# A minibinder against an Acinetobacter gerneri LprI-domain protein

The surface this binder covers has a leucine-rich helix near the C terminus, a patch of strands bearing aromatic side chains, and loops carrying both positive and negative charges. It belongs to the lysozyme inhibitor LprI N-terminal domain-containing protein of Acinetobacter gerneri. All structures and outcomes here are computed, and none is measured.

Target sequence: MKKYILVLLSALFFSSTLYADDQQDDRFYDLFPGTVVQKDNQLYLHTCRAADALFLLKFNHAEDQEKVSKLVEKYQKFWLYVSAYADEKNGKYYMTVNKIVAEHLNETCHLTDLLDELGS

Starting binder, 70 residues: SEKERYIAEIYRRARRYLPREEAEEMRRLLEMVKSARPLREIIRVLDEFPEDEGLDVFRRILAALRRGAQ

Modelled complex:
């Protein structure tokens, strides 16, 4: 079946040498640090970059959405690095998460939270 | 120790922006912080702010450290 096609096209396949190229060029992902806010049953990333913004989260992988939902239920504070791309539509910001790169539990990355902690 | 390494890193960055006397005060106040977690948070915050805001960020951190030491 597919082996027969791959074998017959193996000479063609090097001319159709597109295996790697087809898979990888569709997306540019950046790393975004942020905390997660739940509002109206939706998850938002509150970025820790200087441009303080809320991005409505979408997930390429349902298991990542479930993981973040559980973190929100379990921890009073945490922040994530996510590999994601961000976009804007009609003045609203969206972020599509491809991968949760790191989890930092019981920590903040926001300056205002840090200042409150240090001043106590 | 981990705490000592974080303090050294924060001090090295602070010296780029703060006058020597203020950076030395920050180092002394950081030694009074009881755990490594707030020190990691300082480094995390510093990594994400642009260079031209560094002086303001460090002075706000110093002011908060002064308040916590009272």
């Amino acid at each position: 079946m597919k082996k027969y096609i791959l074998v017959l096209l193996s000479a063609l396949f090097f001319s159709s040498t597109l295996y790697a190229d087809d898979q990888q060029d569709d997306r540019f992902y950046d790393l975004f640090p942020g905390t997660v806010v739940q509002k109206d049953n939706q998850l938002y990333l509150h970025t820790c970059r200087a441009a303080d913004a809320l991005f409505l989260l979408k997930f390429n992988h349902a298991e990542d959405q479930e993981k973040v939902s559980k973190l929100v239920e379990k921890y009073q504070k945490f922040w994530l690095y996510v590999s994601a791309y961000a976009d804007e539509k009609n003045g609203k910001y969206y972020m599509t998460v491809n991968k949760i790169v790191a989890e930092h539990l019981n920590e903040t990355c926001h300056l205002t939270d840090l200042l409150d902690e240090l001043g106590s | 120790s981990e705490k000592e390494r974080y303090i050294a890193e924060i001090y090295r960055r602070a010296r780029r922006y703060l006058p020597r006397e203020e950076a030395e005060e920050m180092r002394r106040l950081l030694e009074m912080v009881k755990s490594a977690r707030p020190l990691r948070e300082i480094i995390r915050v510093l990594d994400e702010f642009p260079e031209d805001e560094g002086l303001d960020v460090f002075r706000r951190i110093l002011a908060a450290l002064r308040r916590g030491a009272q």

The binder meets the target with helices 3 and 4 and the loop between them. Every substitution is in the binder. Each variant is built on and compared with the reference, meaning the best design so far, and its substitutions are kept only if it becomes the new reference.

## Helix 3, from the target's leucines to its strands

The first variant combines p.Ile42Ala, p.Val45Leu and p.Arg67Tyr. In helix 3, Ile42 rests against target Leu114 and Leu118, and Val45 against target Cys109, Leu111 and Leu114. Arg67, in helix 4, only grazes target Leu115 and Gly119. Predicted binding worsens sharply. No reliable placement of the binder emerges, so lost hydrophobic packing is a plausible cause, but no single substitution can be blamed.

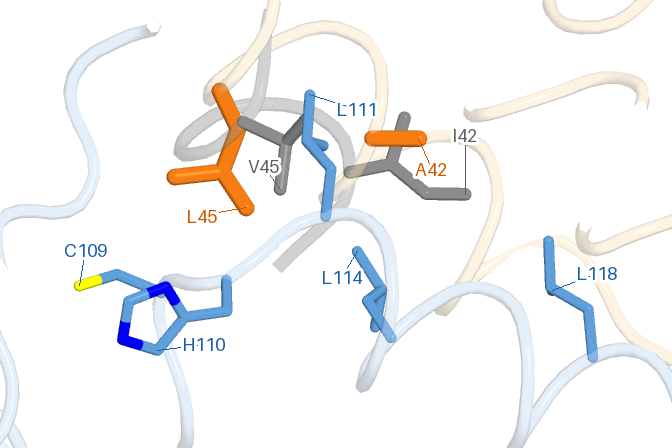
p.Val45Leu and p.Ile42Ala near target Cys109, Leu111, Leu114 and Leu118, with old side chains gray, new ones orange and target residues blue. Here and below, any dashes link polar atoms that lie close in one sampled model; the text follows the consensus of the predictions, so the two can differ.

Next come p.Glu48Leu, where the helix 3 glutamate lies against target Pro33, and p.Leu55Glu, at a helix 4 position without lasting target contact. The pair strengthens predicted binding and becomes the reference. Leu48 touches target Pro33 and Tyr81, while binder Arg44 gains a hydrogen bond to target His104 and a salt bridge to target Glu107. Leucine probably suits the proline and aromatic rings better than a carboxylate does.

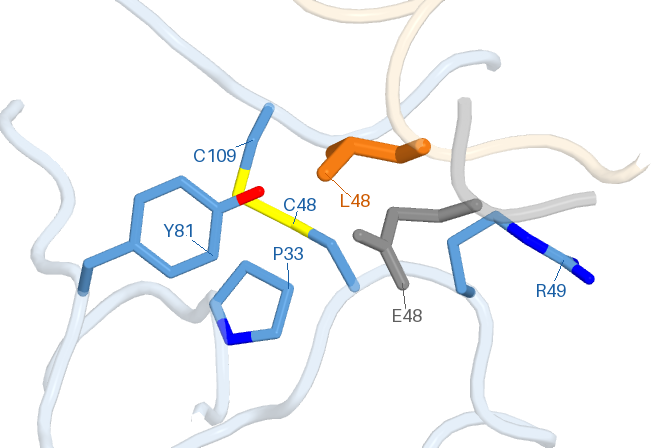
p.Glu48Leu beside target Pro33, Arg49, Tyr81 and Cys109.

p.Pro38Ile replaces a helix 3 proline that skims target Leu114, Glu117 and Leu118, and p.Leu48Glu replaces the leucine on target Pro33 and Tyr81. This variant's modelled grip is looser than before. Ile38 settles against target Glu117 and Leu118, and Glu48 hydrogen-bonds to target Tyr81, but binder Ile42 leaves target Leu114. The new contacts apparently fail to repay the hydrophobic packing given up.

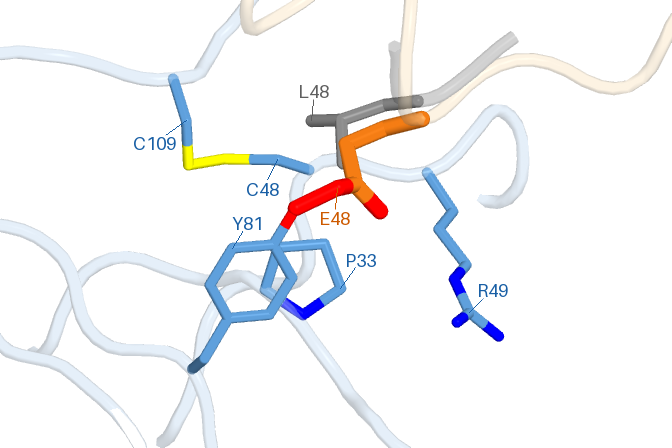
p.Leu48Glu among target Pro33, Arg49, Tyr81 and Cys109.

Made alone, p.Leu48Glu takes the same leucine off target Pro33 and Tyr81 while leaving binder Glu55 in place. Its predicted effect on binding is unfavorable. Glu48 keeps only target Pro33, and binder Arg44 no longer leans on target His104. This isolates Leu48 as useful, probably because it covers a largely nonpolar patch without the cost of stripping water from a charge.

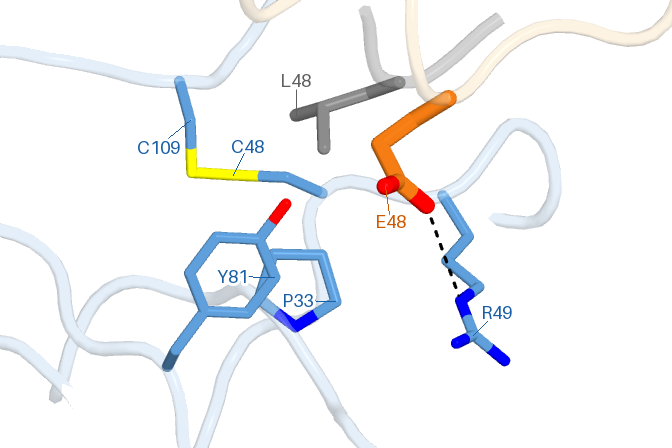
p.Leu48Glu with target Pro33, Cys48, Arg49 and Tyr81.

## The target's C-terminal helix and its charged border

p.Arg40Met changes the helix 3 arginine that forms a salt bridge with target Glu107, and p.Ala64Thr changes the helix 4 alanine against target Leu115. Together they severely compromise predicted affinity. Thr64 still meets target Leu115, but Met40 has no lasting partner, and binder Arg37 loses its salt bridge to target Glu117. The missing charge pairs may explain the loss, though the branched, polar threonine could contribute.

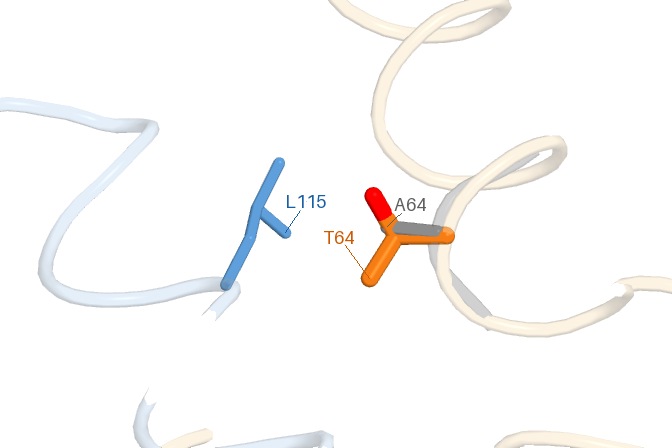
p.Ala64Thr beside target Leu115, with the old binder laid onto the new pose.

p.Ile42Tyr puts an aromatic ring where isoleucine contacts target Leu114 and Leu118. The variant is predicted to engage the target less strongly than the reference does. The binder adopts a different pose, in which Tyr42 has no consistent contact with the target. The long, polar-tipped side chain probably cannot fit the space that isoleucine fills.

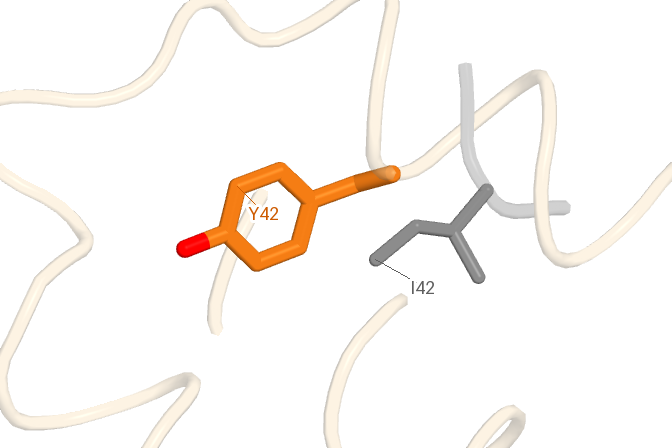
p.Ile42Tyr with the old binder laid onto the new pose and no target residue near enough to draw.

p.Val45Leu lengthens the side chain facing target Cys109, Leu111 and Leu114, while p.Glu53His alters a helix 4 residue with no regular target partner in this reference. Computed binding with the pair worsens. Leu45 keeps the same neighbors and binder Arg44 gains a hydrogen bond to the backbone of target Thr108, but binder Arg40 loses its salt bridge to target Glu107. Extra bulk may nudge helix 3, although an effect of His53 cannot be excluded.

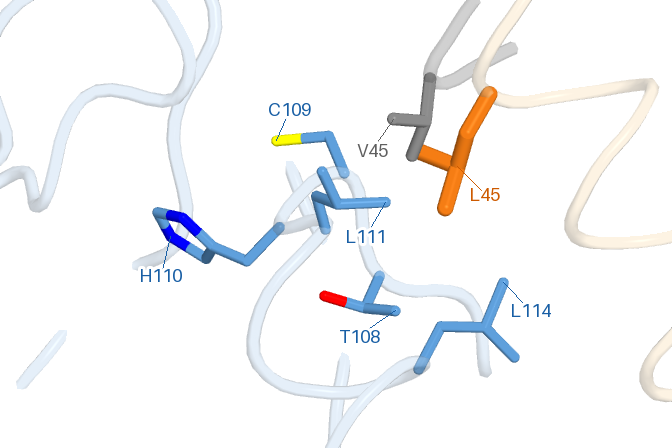
p.Val45Leu among target Thr108, Cys109, Leu111 and Leu114.

p.Ala64Met swaps the methyl group resting on target Leu115 for a long, flexible side chain. The substitution greatly weakens predicted binding. The binder's position becomes too uncertain for contacts to be assigned. A likely reading is that helix 4 approaches the target too closely here to admit methionine, which is consistent with the earlier Thr64 variant.

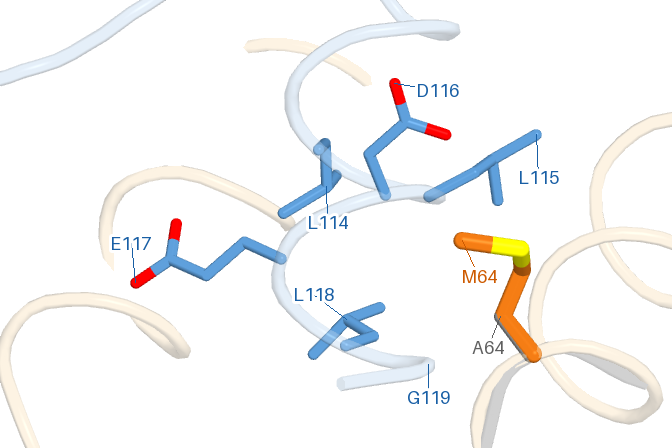
p.Ala64Met near target Leu114, Leu115 and Leu118, with the variant laid onto the earlier design's pose.

One turn away, p.Arg60Val replaces an arginine that also lies against target Leu115. The variant's modelled grip is far looser than before. Val60 touches target Leu111 instead, the pose shifts, and binder Arg37 and Arg40 lose their salt bridges to target Glu117 and Glu107, respectively. Arginine's long aliphatic stem may act as a prop that keeps both helices aligned with their partners.

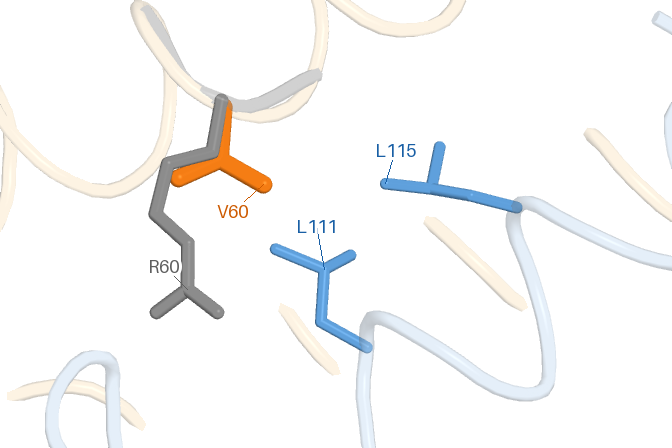
p.Arg60Val with target Leu111 and Leu115, the old binder laid onto the new pose.

p.Val57Ala trims the helix 4 valine that contacts target Leu111. The computed effect on binding is strongly unfavorable. There is no dependable pose to inspect, but removing the valine's methyl groups may leave a gap beside the target leucine or loosen the binder's own helix packing.

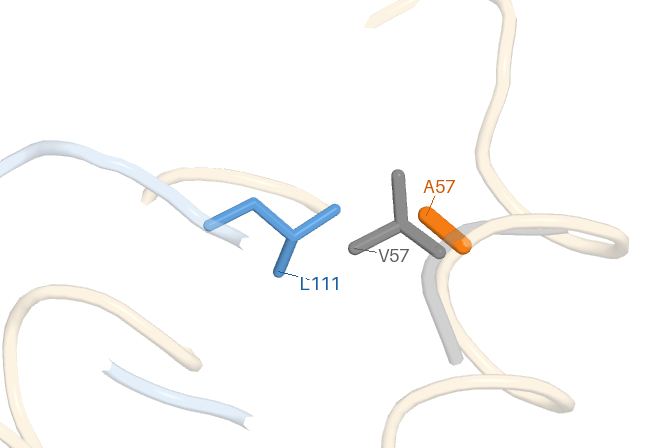
p.Val57Ala beside target Leu111, with the variant laid onto the earlier design's pose.

p.Pro38Lys introduces a positive charge where proline only brushes target Leu114, Glu117 and Leu118. The substitution boosts predicted affinity and joins Leu48 and Glu55 in the reference. Lys38 lies along target Leu118 and takes over the salt bridge to target Glu117 from binder Arg37, which now contacts target Asn106. A nonpolar stem with a charged tip seems to suit this border, despite the like charge of target Lys77 nearby.

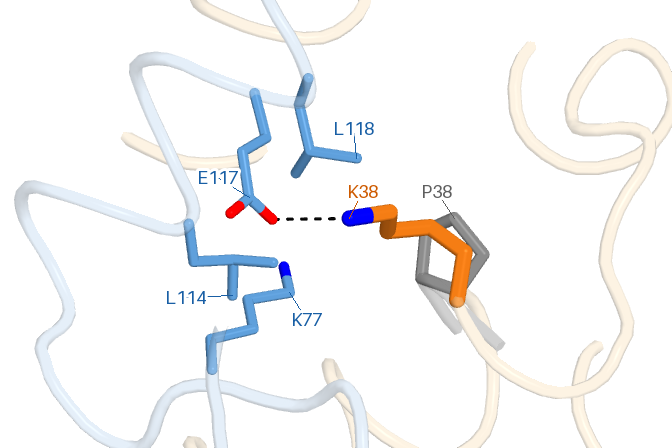
p.Pro38Lys among target Lys77, Leu114, Glu117 and Leu118.

## The face of helix 3 and the target's strand patch

The next variant carries p.Met26Leu, p.Lys38Pro and p.Leu48Glu. Met26, in helix 2, has no sustained target contact, and Lys38 engages target Glu117 and Leu118. In this reference Leu48 touches target Pro33, Arg49 and Cys109, with its backbone hydrogen-bonded to that arginine. The variant is predicted to engage the target far less strongly than the reference does. Pro38 hardly reaches the target, Glu48 hydrogen-bonds to target Tyr81, and binder Glu41 loses a salt bridge to target Lys77. Undoing two useful substitutions probably accounts for the loss, leaving the effect of Leu26 unknown.

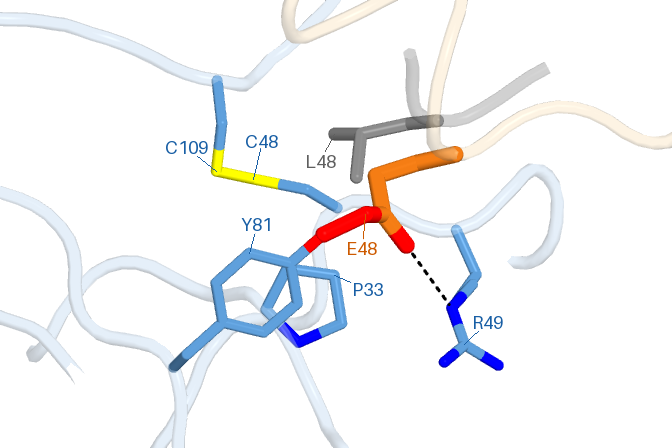
p.Leu48Glu facing target Pro33, Arg49, Tyr81 and Cys109.

p.Arg40His, p.Leu48Trp and p.Gly68Thr change, respectively, the partner of target Glu107, the leucine on target Pro33, Arg49 and Cys109, and a helix 4 glycine that skims the target's last residues. Predicted binding worsens greatly. His40 loses the salt bridge, Trp48 trades target Arg49 for Trp79, and Thr68 makes only glancing contact. Binder Lys38 also leaves target Leu118. Both the lost charge pair and the bulky indole are plausible causes.

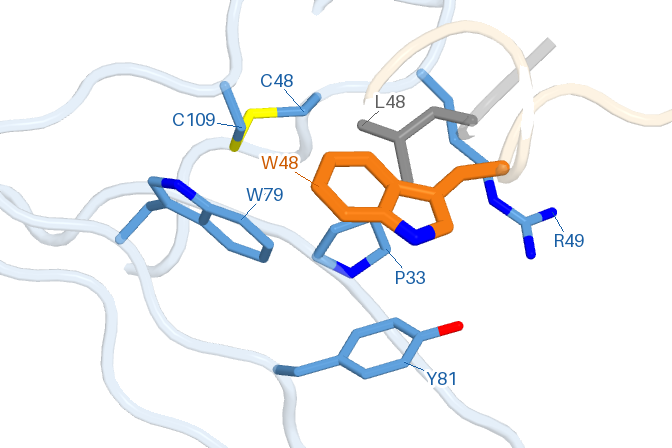
p.Leu48Trp among target Pro33, Arg49, Trp79, Tyr81 and Cys109.

p.Val45Met and p.Ala64Val enlarge two side chains, the first against target Cys109, Leu111 and Leu114 and the second against target Leu115. The pair sharply weakens computed binding. No trustworthy arrangement of the complex results. Crowding is a reasonable inference, since every variant with a larger residue at either position has fared poorly, although position 45 has not been changed alone.

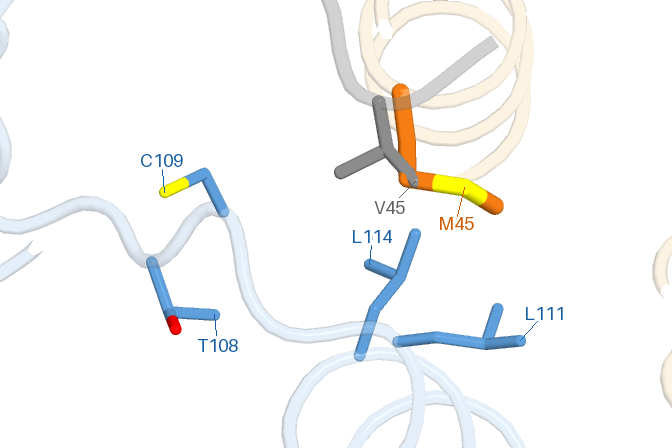
p.Val45Met near target Thr108, Cys109, Leu111 and Leu114.

p.Arg44Asp, p.Leu48Glu and p.Phe49Tyr come together. Arg44 rests on target Trp79, hydrogen-bonds to target His104 and pairs with target Glu107. Leu48 covers target Pro33, Arg49 and Cys109, and Phe49, in the loop, meets target Arg49 and Leu111. The variant's predicted grip is looser than before. Tyr49 keeps its neighbors and Glu48 hydrogen-bonds to target Tyr81, but Asp44 puts a negative charge beside target Glu107. That repulsion probably adds to the cost of losing Leu48.

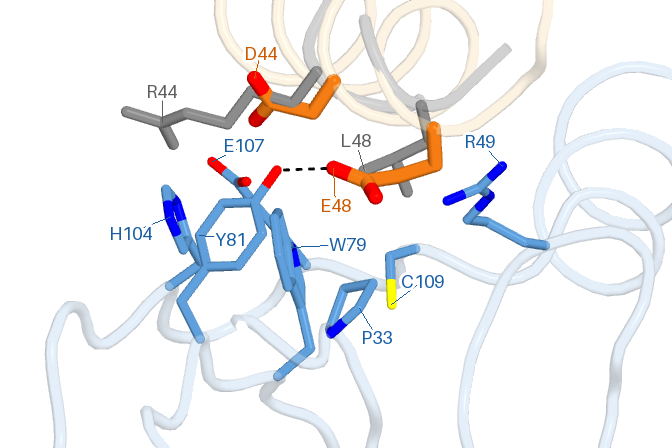
p.Leu48Glu and p.Arg44Asp with target Pro33, Trp79, Tyr81, His104 and Glu107.

A related variant combines p.Arg44His with p.Leu48Glu and p.Phe49Tyr, starting from those same contacts. The modelled effect on binding is unfavorable. His44 retains only target Trp79, Glu48 touches target Pro33 and hydrogen-bonds to target Tyr81, and Tyr49 keeps only target Leu111. Binder Glu53 loses a salt bridge to target Arg49, as it does in the preceding variant. Histidine seems too short to replace arginine's polar contacts, though Glu48 alone could explain the decline.

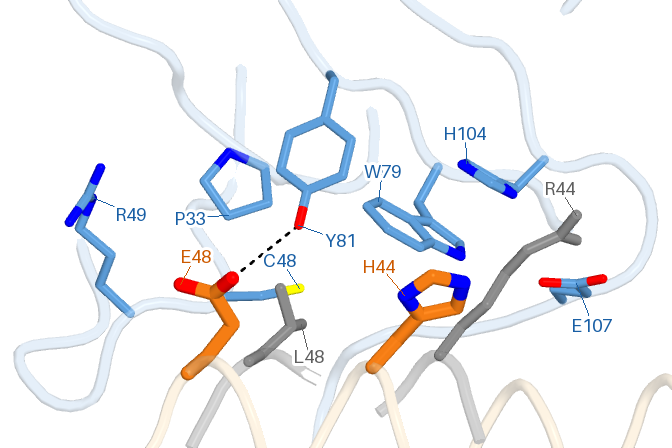
p.Leu48Glu and p.Arg44His with target Pro33, Arg49, Trp79, Tyr81 and His104.

## The binder's loop and the polar contacts of helix 3

p.Phe49Tyr, p.Pro50Gly and p.Asp52Ser alter the loop and the start of helix 4. Phe49 contacts target Arg49 and Leu111, Pro50 lies against target Arg49, and Asp52 has no persistent target partner. The set boosts predicted affinity and becomes the reference. Tyr49 keeps the phenylalanine's partners, while neither Gly50 nor Ser52 stays in touch with the target. The contacts do not explain the gain, which might come from a more relaxed loop or a better start to the helix.

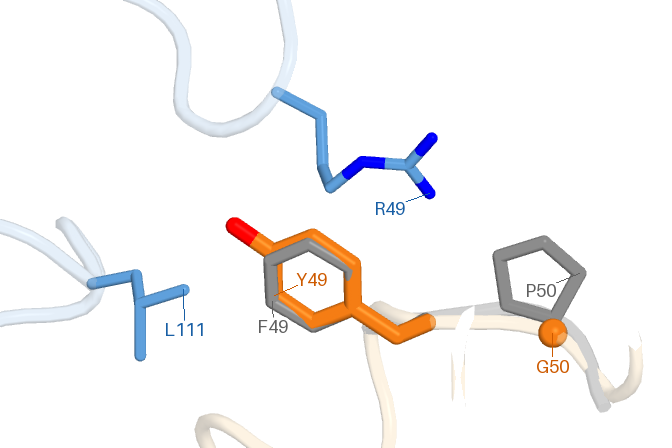
p.Phe49Tyr and p.Pro50Gly beside target Arg49 and Leu111.

Another variant combines p.Glu41His, p.Tyr49Glu and p.Gly68His. Glu41, in helix 3, pairs with target Lys77, touches target Glu107 and Leu114, and hydrogen-bonds to the backbone of target Thr108. Tyr49 covers target Arg49 and Leu111, and Gly68 grazes the target's C terminus. The variant is expected to engage the target far less strongly than the reference does. His41 keeps the hydrogen bond but loses the salt bridge, Glu49 scarcely reaches target Leu111, and binder Lys38 leaves target Glu117 and Leu118. These losses likely outweigh a new hydrogen bond from His68 to the backbone of target Leu118.

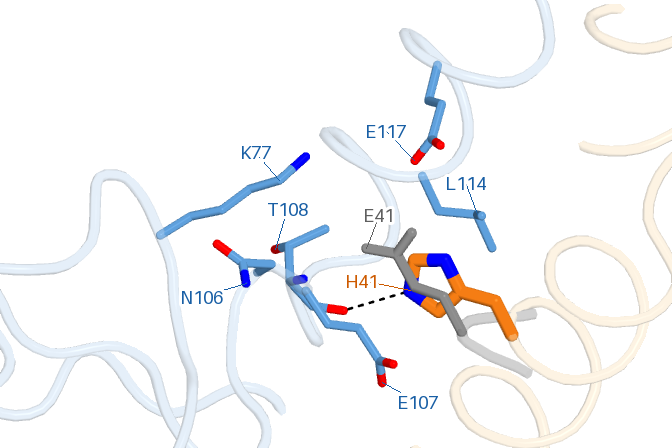
p.Glu41His among target Lys77, Glu107, Thr108, Leu114 and Glu117.

p.Glu41Ala, p.Arg44Asn and p.Leu48Glu run along helix 3, where the old residues engage target Lys77 and Thr108, then Trp79, His104 and Glu107, then Pro33, Arg49 and Cys109. Predicted binding worsens sharply. Ala41 makes little contact, Asn44 keeps target Trp79 and hydrogen-bonds to target Glu107, and Glu48 hydrogen-bonds to target Tyr81. Binder Lys38 again leaves target Glu117 and Leu118. That happens in both variants lacking Glu41, suggesting that the glutamate helps position the lysine.

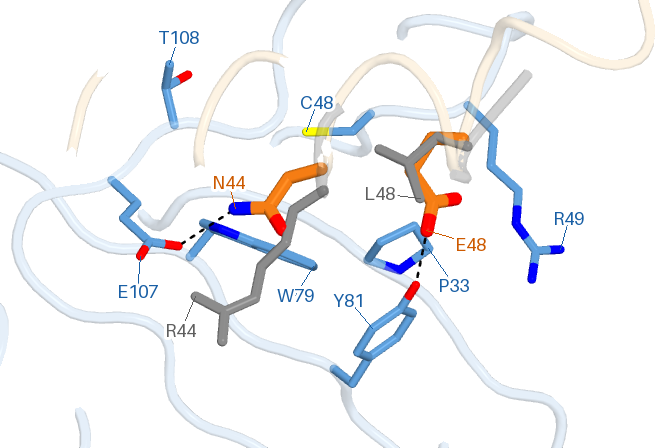
p.Leu48Glu and p.Arg44Asn with target Pro33, Trp79, Tyr81 and Glu107.

## The whole interface

The best design carries p.Pro38Lys, p.Glu48Leu, p.Phe49Tyr, p.Pro50Gly, p.Asp52Ser and p.Leu55Glu. Its predicted binding is far better than that of the starting binder, and its interface is modelled with confidence.

Final binder: SEKERYIAEIYRRARRYLPREEAEEMRRLLEMVKSARKLREIIRVLDLYGESEGEDVFRRILAALRRGAQ

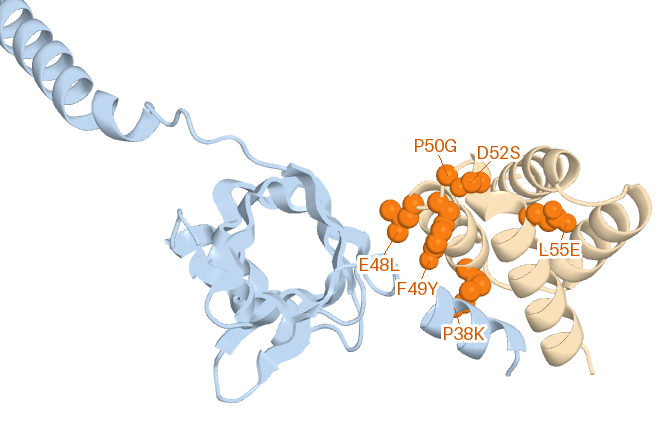
The final complex, with the target pale blue, the binder pale orange and side chains that differ from the start as orange spheres.

The predictions favor a closely fitted hydrophobic face over target Leu111, Leu114, Leu115 and Leu118, supplied by binder Ile42, Val45, Tyr49, Val57, Arg60, Ala64 and Leu65. Single substitutions argue against tyrosine at 42, methionine at 64, and shorter side chains at 57 or 60. Keeping valine at 45 is supported only by combined changes. At binder position 48, beside target Pro33, leucine is preferred to glutamate, and no variant is rescued by glutamate's hydrogen bond to target Tyr81.

Around that face, the predictions favor complementary charges: binder Lys38 for target Glu117, binder Arg40 and Arg44 for target Glu107, binder Glu41 for target Lys77, and binder Glu53 for target Arg49. Of these, only Lys38 is tested alone, and binder Tyr49, Gly50 and Ser52 are supported only as a set. The changes to avoid, on this computed evidence, are adding bulk where the helices approach closely, shortening side chains that reach the target's leucines, and giving up salt bridges along the border.